Client: The target is a PEP-utilising enzyme mobile domain-containing protein.

Target sequence: MPRQKIILKGIRASYGLVEGKVVVIRTIKEFSKMKNGRILVAPITSPPWILVMRKAIAIVTDKGGMLSHPAIVCREFGIPAVVGTQNATRLLKDGMYIIVDGNQGKIYAKRQSSY

Starting minibinder sequence: NVPGFDREAAAAEAIGIVLRMEADGADDDEADRLAVRAVIAASEGDARRYYRLLRRLRRVYERSLRRHPRRRQ

Predicted complex (target, then binder):
């Protein structure tokens, strides 16, 4: 079987390997979209975003480096994170199932065969 | 009219209540929902809605103190 396909790469900001359903949140006005146990996909985070970040099983951002807000907070909370992916909020859609590899800084598409 | 509504300070106040509740072991889904709504109101500069939501959030916090009496504060 071929390996699962890498769809995004970024900086490994916080260790861990998880899979789950995506919620894309672009602004504070969309915070009510967040549910416990989802993968948060955002352009960047800042201190108010803690309210949604703490609900996430993983976090993926377009911008940010090792010392950025999302990287620091995710390491403190023990939430797997890949930051600096550039295009996560454009490529990923609400409800997609993905794998977040915070150990290698990679995002994989979850492929379900119904054969 | 509220003198000098500071959106960032308002957001920080609502977040602080939730973080204090979490640190006290008093996590609460209603408090989380109220804080999200309060932060949204703060970001929009809607001071009336913000203070109404903050008051409700504070009542939830005060109830949690009665369920988790900590005689240190």
């Amino acid at each position: 079987m071929p390996r699962q396909k890498i769809i995004l790469k970024g900086i490994r900001a916080s260790y861990g390997l998880v899979e789950g359903k995506v919620v894309v949140i672009r602004t504070i006005k969309e915070f009510s979209k967040m549910k416990n146990g989802r993968i948060l996909v955002a352009p960047i985070t800042s201190p108010p975003w803690i309210l949604v970040m703490r609900k996430a099983i993983a976090i993926v951002t377009d911008k940010g480096g090792m010392l950025s807000h999302p990287a620091i907070v995710c390491r403190e909370f023990g939430i797997p994170a890949v930051v600096g992916t550039q295009n996560a909020t454009r490529l990923l859609k609400d409800g997609m199932y993905i794998i977040v590899d915070g150990n290698q800084g990679k995002i994989y598409a979850k492929r379900q065969s119904s054969y | 009219n509220v003198p000098g509504f500071d959106r960032e300070a308002a957001a920080a106040e609502a977040i602080g209540i939730v973080l204090r509740m979490e640190a006290d072991g008093a996590d609460d889904d209603e408090a989380d929902r109220l804080a999200v709504r309060a932060v949204i109101a703060a970001s929009e500069g809607d001071a009336r809605r913000y203070y109404r939501l903050l008051r409700r959030l504070r009542r939830v916090y005060e109830r949690s103190l009665r369920r988790h009496p900590r005689r240190r504060q």

Consultant: All structures and binding changes here are computed predictions, not laboratory measurements.

Client: The first round is V39W's position together with a neighbour on the binder's second helix: V39->W + S43->L. V39 rests against the target's L51, and S43 against its I28. What happens?

Consultant: Predicted affinity is far lower than for the starting design, which remains the current lead. The variant has no reliable bound position. Both side chains grow, so crowding is plausible, though either could be responsible.

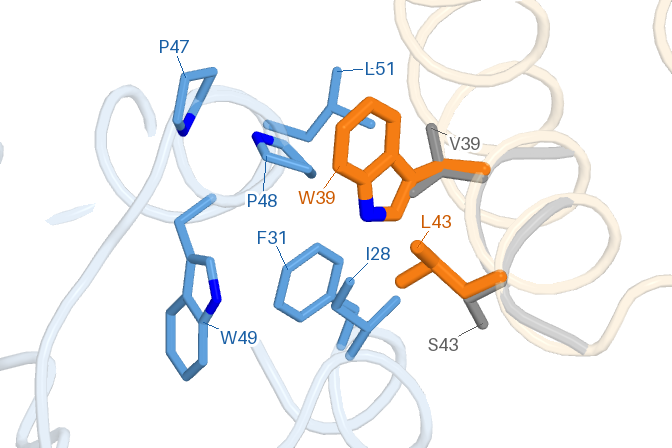
V39->W + S43->L overlaid on the earlier pose near target I28, F31 and L51, with old side chains gray, new ones orange and target residues blue. Here and below, any dashes link polar atoms that lie close in one sampled model; the discussion ignores those that don't recur across predictions.

Client: Next is D27->E + I40->V. The binder's loop residue D27 grazes target R54, while I40, on the second helix, lies against target I28 and K29.

Consultant: It scores about level with the current lead, so neither substitution is kept. E27 makes no lasting target contact, and V40 still meets I28 and K29. A slightly smaller branched side chain seems able to cover that patch.

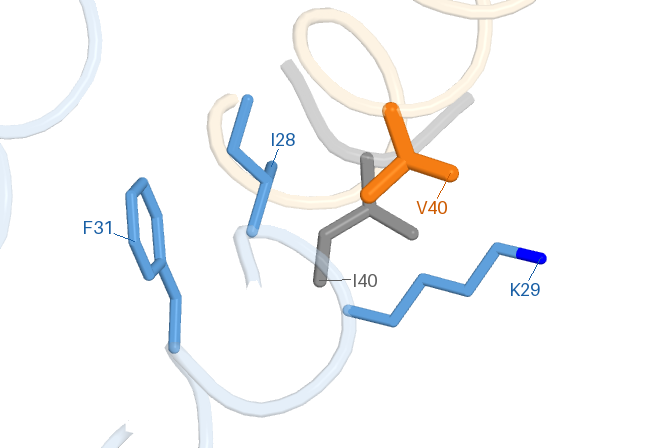
I40->V beside target I28, K29 and F31.

Client: What about L19->Y + A35->V? L19, on the binder's first helix, only brushes target I50, and A35, on the second, sits against target L51.

Consultant: This is a much poorer predicted binder, with no dependable docking, and it is set aside. Valine may not fit where alanine approaches L51, or tyrosine may be too large near I50.

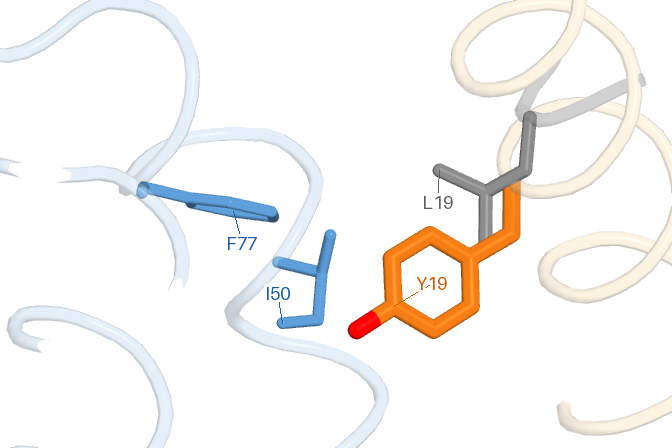
L19->Y near target I50 and F77.

Client: And I15->V alone? That first-helix isoleucine contacts the target's P48 and L51.

Consultant: The modelled interface improves, and this becomes the current lead. V15 keeps both contacts and adds target I50. Elsewhere, binder A11 now meets target P48, and binder V39 reaches target I28. Removing one carbon probably lets the helices settle more closely onto this nonpolar surface.

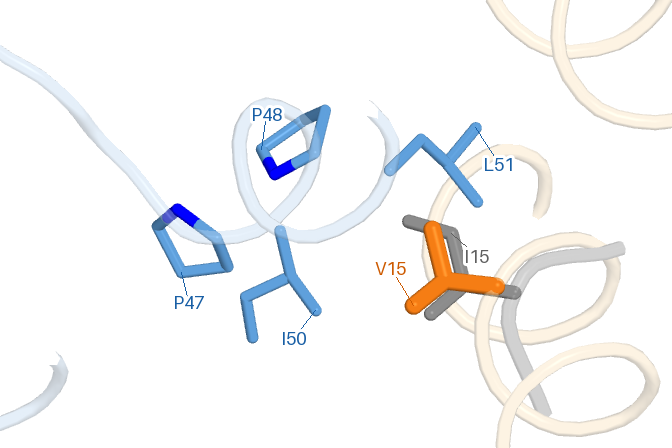
I15->V among target P47, P48, I50 and L51.

Client: With V15 in place, how does I40->F + E44->W do? I40 touches target I28 and K29, and E44 lies along that lysine and forms a salt bridge with it.

Consultant: It scores far below the current lead and is dropped. No clear binding arrangement emerges. Tryptophan cannot supply the charge pair, and two aromatic rings may overcrowd the end of the binder's second helix.

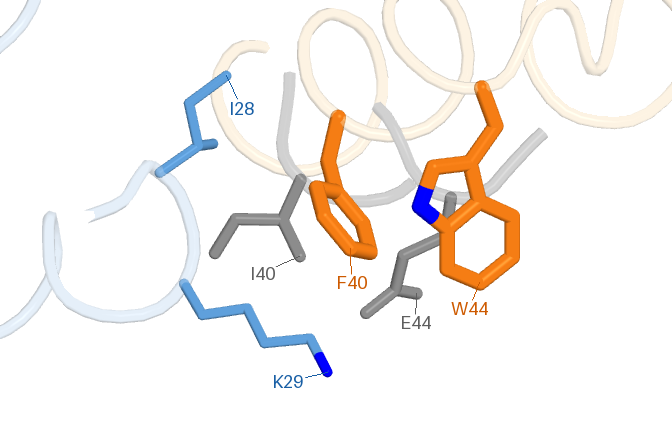
I40->F + E44->W beside target I28 and K29.

Client: Then comes L19->F + V39->I. In the current lead, L19 leans on target I50, and V39 on target I28 and L51.

Consultant: The pair is greatly inferior by the score, so the current lead stands. The variant's placement is too uncertain to read contacts from. Both substitutions stay hydrophobic while adding volume, which suggests a problem of fit at one or both sites.

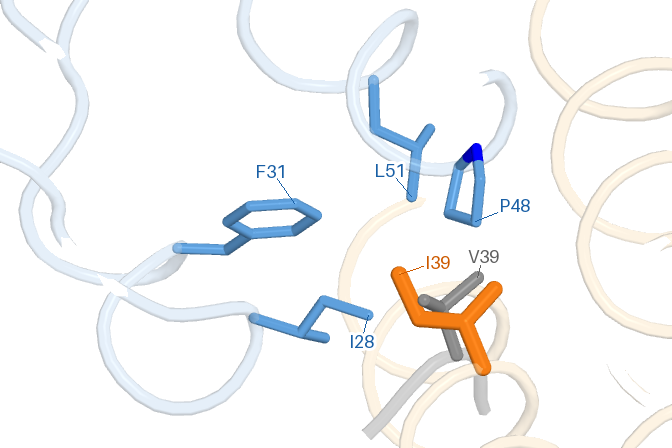
V39->I among target I28, F31, P48 and L51.

Client: What does V36->I + E44->D give? V36, on the second helix, touches target F31 and L51, and E44 has its salt bridge to target K29.

Consultant: Predicted affinity is higher, and both substitutions join V15 in the current lead. I36 contacts F31 alone, D44 only skims K29, and binder V39 loses target I28. These contacts don't explain the gain, and neither substitution can be credited separately. The K29 salt bridge does appear dispensable.

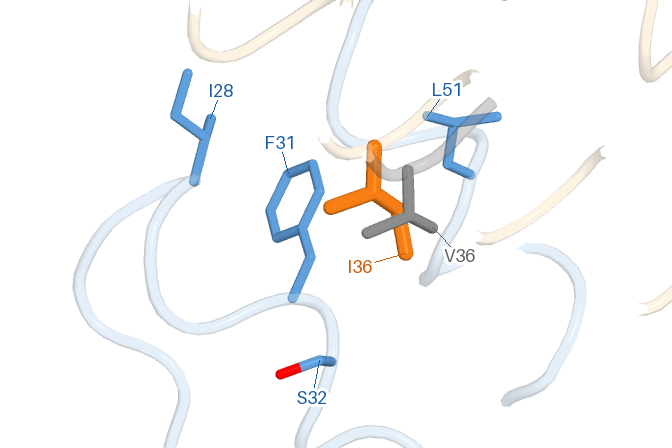
V36->I near target I28, F31, S32 and L51.

Client: The next round is I40->A + R67->E. I40 still covers target I28 and K29, while R67, on the binder's third helix, has no consistent contact with the target.

Consultant: The modelled interface deteriorates, and the pair is not kept. A40 hardly reaches I28, and E67 stays out of steady contact. Lost packing at position 40 is the likelier cause, although the charge reversal could contribute.

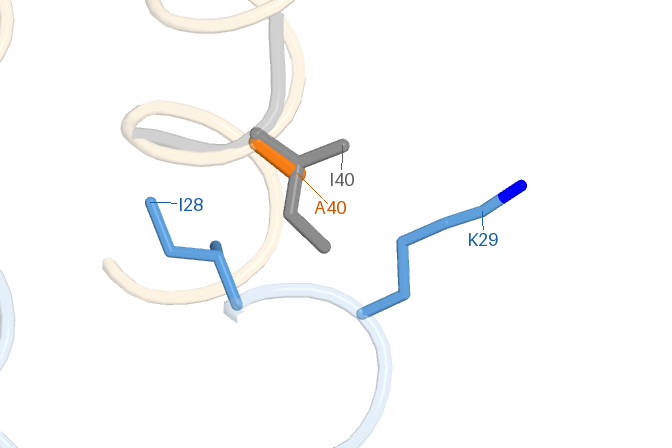
I40->A beside target I28 and K29.

Client: How about D32->W? This second-helix aspartate forms salt bridges with the target's R54 and K55.

Consultant: Predicted affinity is much lower, leaving the current lead unchanged. The binder finds no convincing position on the target. A large ring is presumably a poor replacement for a compact polar group facing these positive side chains.

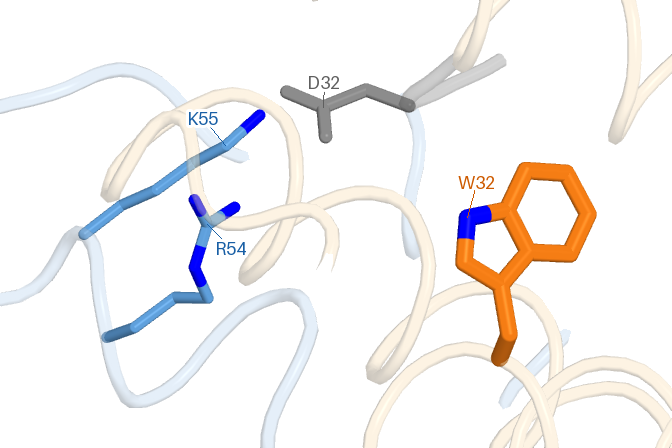
D32->W overlaid on the earlier pose beside target R54 and K55.

Client: Now take V39->I + I40->L. At this stage V39 contacts target F31, P48 and L51, and I40 contacts target I28 and K29.

Consultant: The variant scores far below the current lead and is discarded. L40 keeps the same partners, but I39 meets I28 and F31, giving up P48 and L51. Every variant that enlarges position 39 fares badly, hinting at a tight space, though each carries a second substitution.

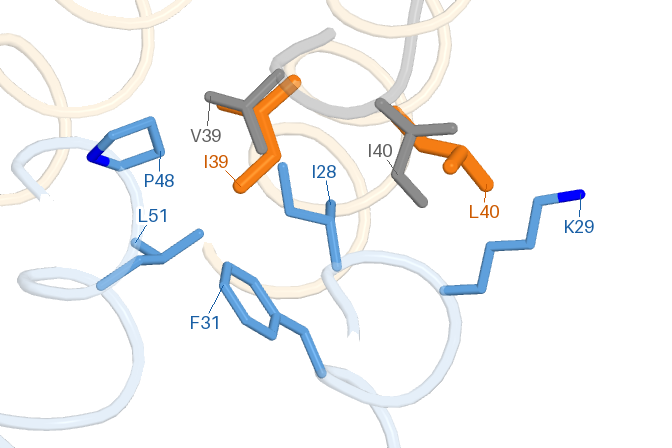
V39->I + I40->L among target I28, K29, F31, P48 and L51.

Client: What happens with D32->Y, replacing the aspartate that pairs with target R54 and K55?

Consultant: It makes a far poorer predicted binder, without a trustworthy bound structure, so D32 stays. Tyrosine's hydroxyl can form hydrogen bonds, but its rigid ring probably holds that group out of position or crowds the site.

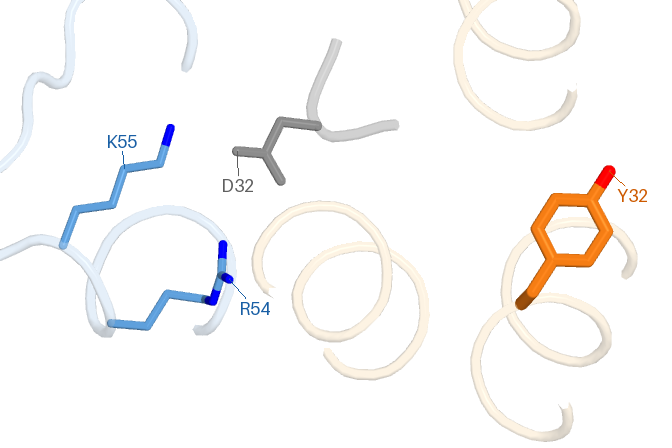
D32->Y overlaid on the earlier pose near target R54 and K55.

Client: And D32->A + I40->M? The old residues provide the salt bridges to target R54 and K55 and the packing against target I28 and K29.

Consultant: This is markedly inferior by the score and goes no further. Its docking is unresolved. Alanine has no polar side chain to offer R54 or K55, and flexible methionine may pack less neatly than isoleucine, but the effects can't be separated.

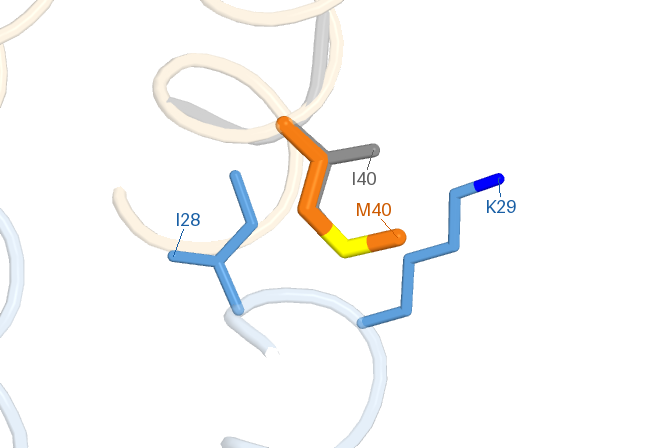
I40->M overlaid on the earlier pose beside target I28 and K29.

Client: Back on the binder's first helix, V18 touches target L51. How does V18->F fare?

Consultant: Predicted affinity is lower, so valine stays. F18 reaches target R54 as well as L51. Binder V15 trades target I50 for P48, while binder I36 gains target L51 and binder V39 gains target I28. The ring may nudge the whole binder into a less favorable seat despite the added contacts.

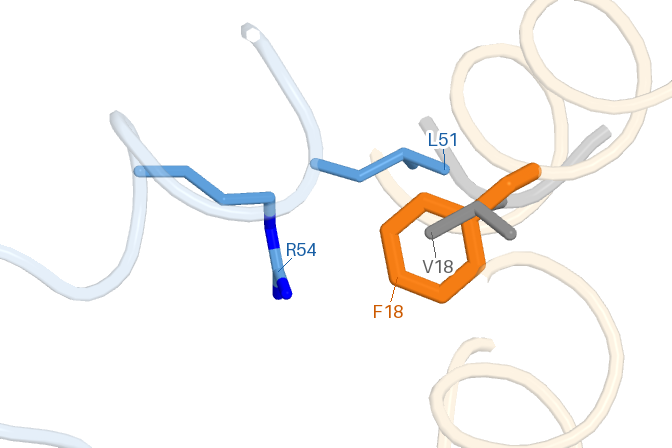
V18->F beside target L51 and R54.

Client: Next is E22->K + D32->K. First-helix E22 forms a salt bridge with target R54, and D32 pairs with both R54 and K55.

Consultant: It scores far below the current lead and is rejected, with no credible placement on the target. Repulsion is the natural inference, since both lysines would face a positively charged patch.

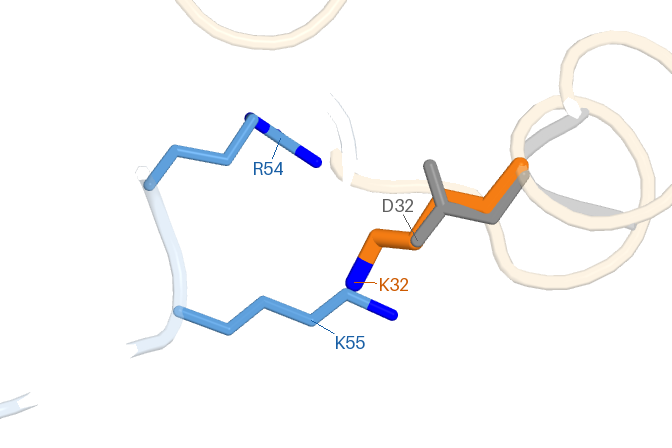
D32->K overlaid on the earlier pose next to target R54 and K55.

Client: What of A11->L + L19->D? On the first helix, A11 makes only glancing contact with target P48, and L19 rests on target I50.

Consultant: The modelled interface deteriorates sharply, and the current lead holds. L11 contacts target I28 and P48, while D19 forms a salt bridge with target R54. Binder V15 shifts from I50 to P48, and binder I36 and V39 pick up target L51 and I28, respectively. Positions 15 and 19 both leave I50, which may cost more than the new salt bridge returns.

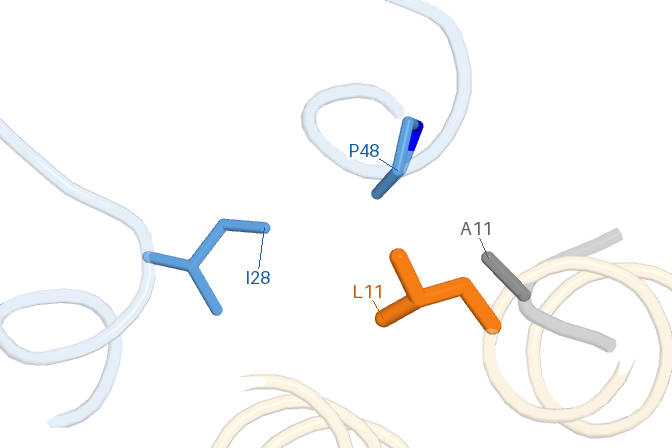
A11->L near target I28 and P48.

Client: How does A11->I + D32->Q compare? A11 just brushes target P48, and D32 has its salt bridges to target R54 and K55.

Consultant: It is a better predicted binder and becomes the current lead. I11 sits against P48. Q32 hydrogen-bonds to R54 and the backbone of target L51, and lies along K55. Binder V18 gains R54, while binder V39 loses target F31. Glutamine's amide both donates and accepts hydrogen bonds, which may make up for the lost charge, but the gain could come from either substitution.

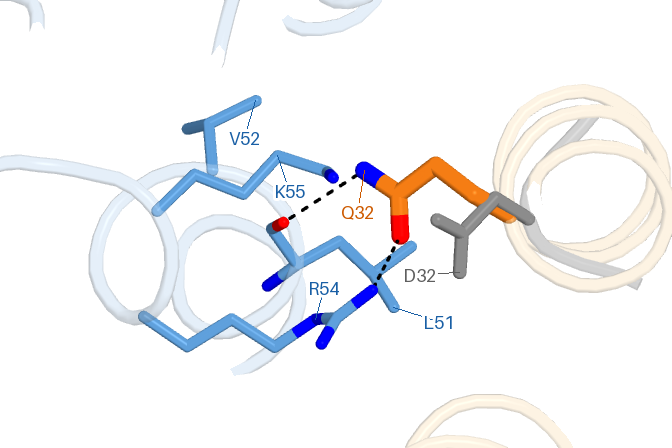
D32->Q among target L51, V52, R54 and K55.

Client: From there, what about V18->T + E22->W? V18 now touches target L51 and R54, and E22 retains its salt bridge with R54.

Consultant: Predicted affinity is far lower, and neither is adopted. T18 keeps only L51, and W22 lies against target R54 and F77. Binder V15 moves from target I50 to P48, binder V39 swaps P48 for target I28, and binder I36 gains L51. Losing the salt bridge, or placing a hydroxyl against a nonpolar leucine, could account for the drop.

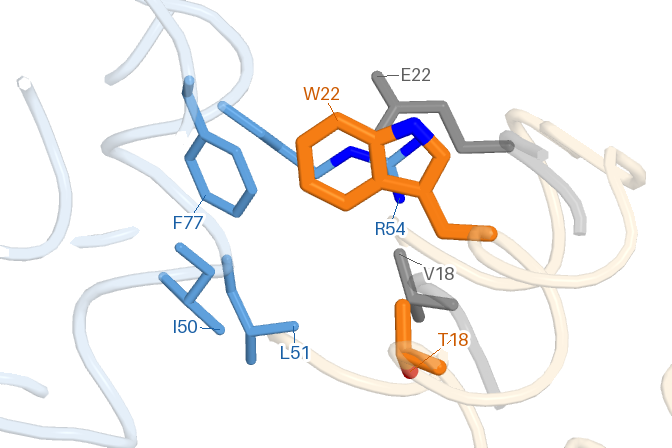
V18->T + E22->W near target I50, L51, R54 and F77.

Client: Which design ranks highest overall?

Consultant: The one carrying A11->I + I15->V + D32->Q + V36->I + E44->D. It scores far above the start, and its interface is predicted with confidence.

Final sequence: NVPGFDREAAIAEAVGIVLRMEADGADDDEAQRLAIRAVIAASDGDARRYYRLLRRLRRVYERSLRRHPRRRQ

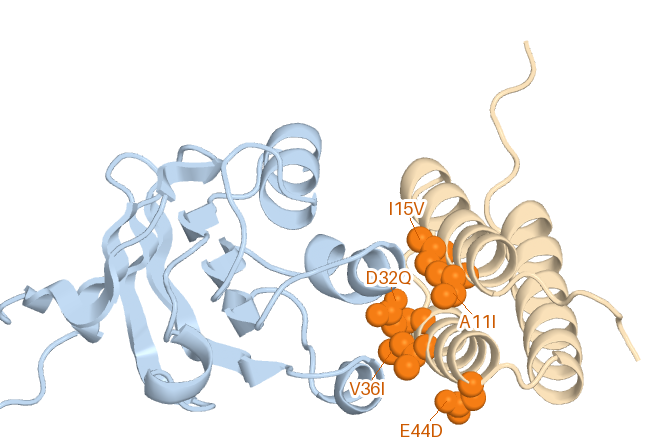
The final complex, with the target pale blue, the binder pale orange and side chains that differ from the start as orange spheres.

Client: So what does this target want from a binder?

Consultant: The predictions favor closely fitted aliphatic side chains on two helices. On the binder's first helix, I11 covers target P48, V15 and L19 cover target I50, and V15 and V18 meet target L51. On the second, A35 and V39 also meet L51, I36 contacts target F31, and I40 spans target I28 and K29. Valine is preferred to isoleucine at 15 and seems tolerated at 40, where alanine looks too small.

Beside that nonpolar patch, the target's R54 and K55 are best matched in the models by acidic or amide groups: glutamate at binder position 22, and aspartate or glutamine at 32, the latter seen only alongside I11. A salt bridge from position 44 seems optional.

The predictions disfavor aromatic rings at binder positions 18 and 32. With less certainty, because the evidence comes from paired substitutions, they also argue against enlarging 35 or 39, putting rings at 19, 22, 40 or 44, uncovering target I50, or facing target R54 and K55 with positive charge.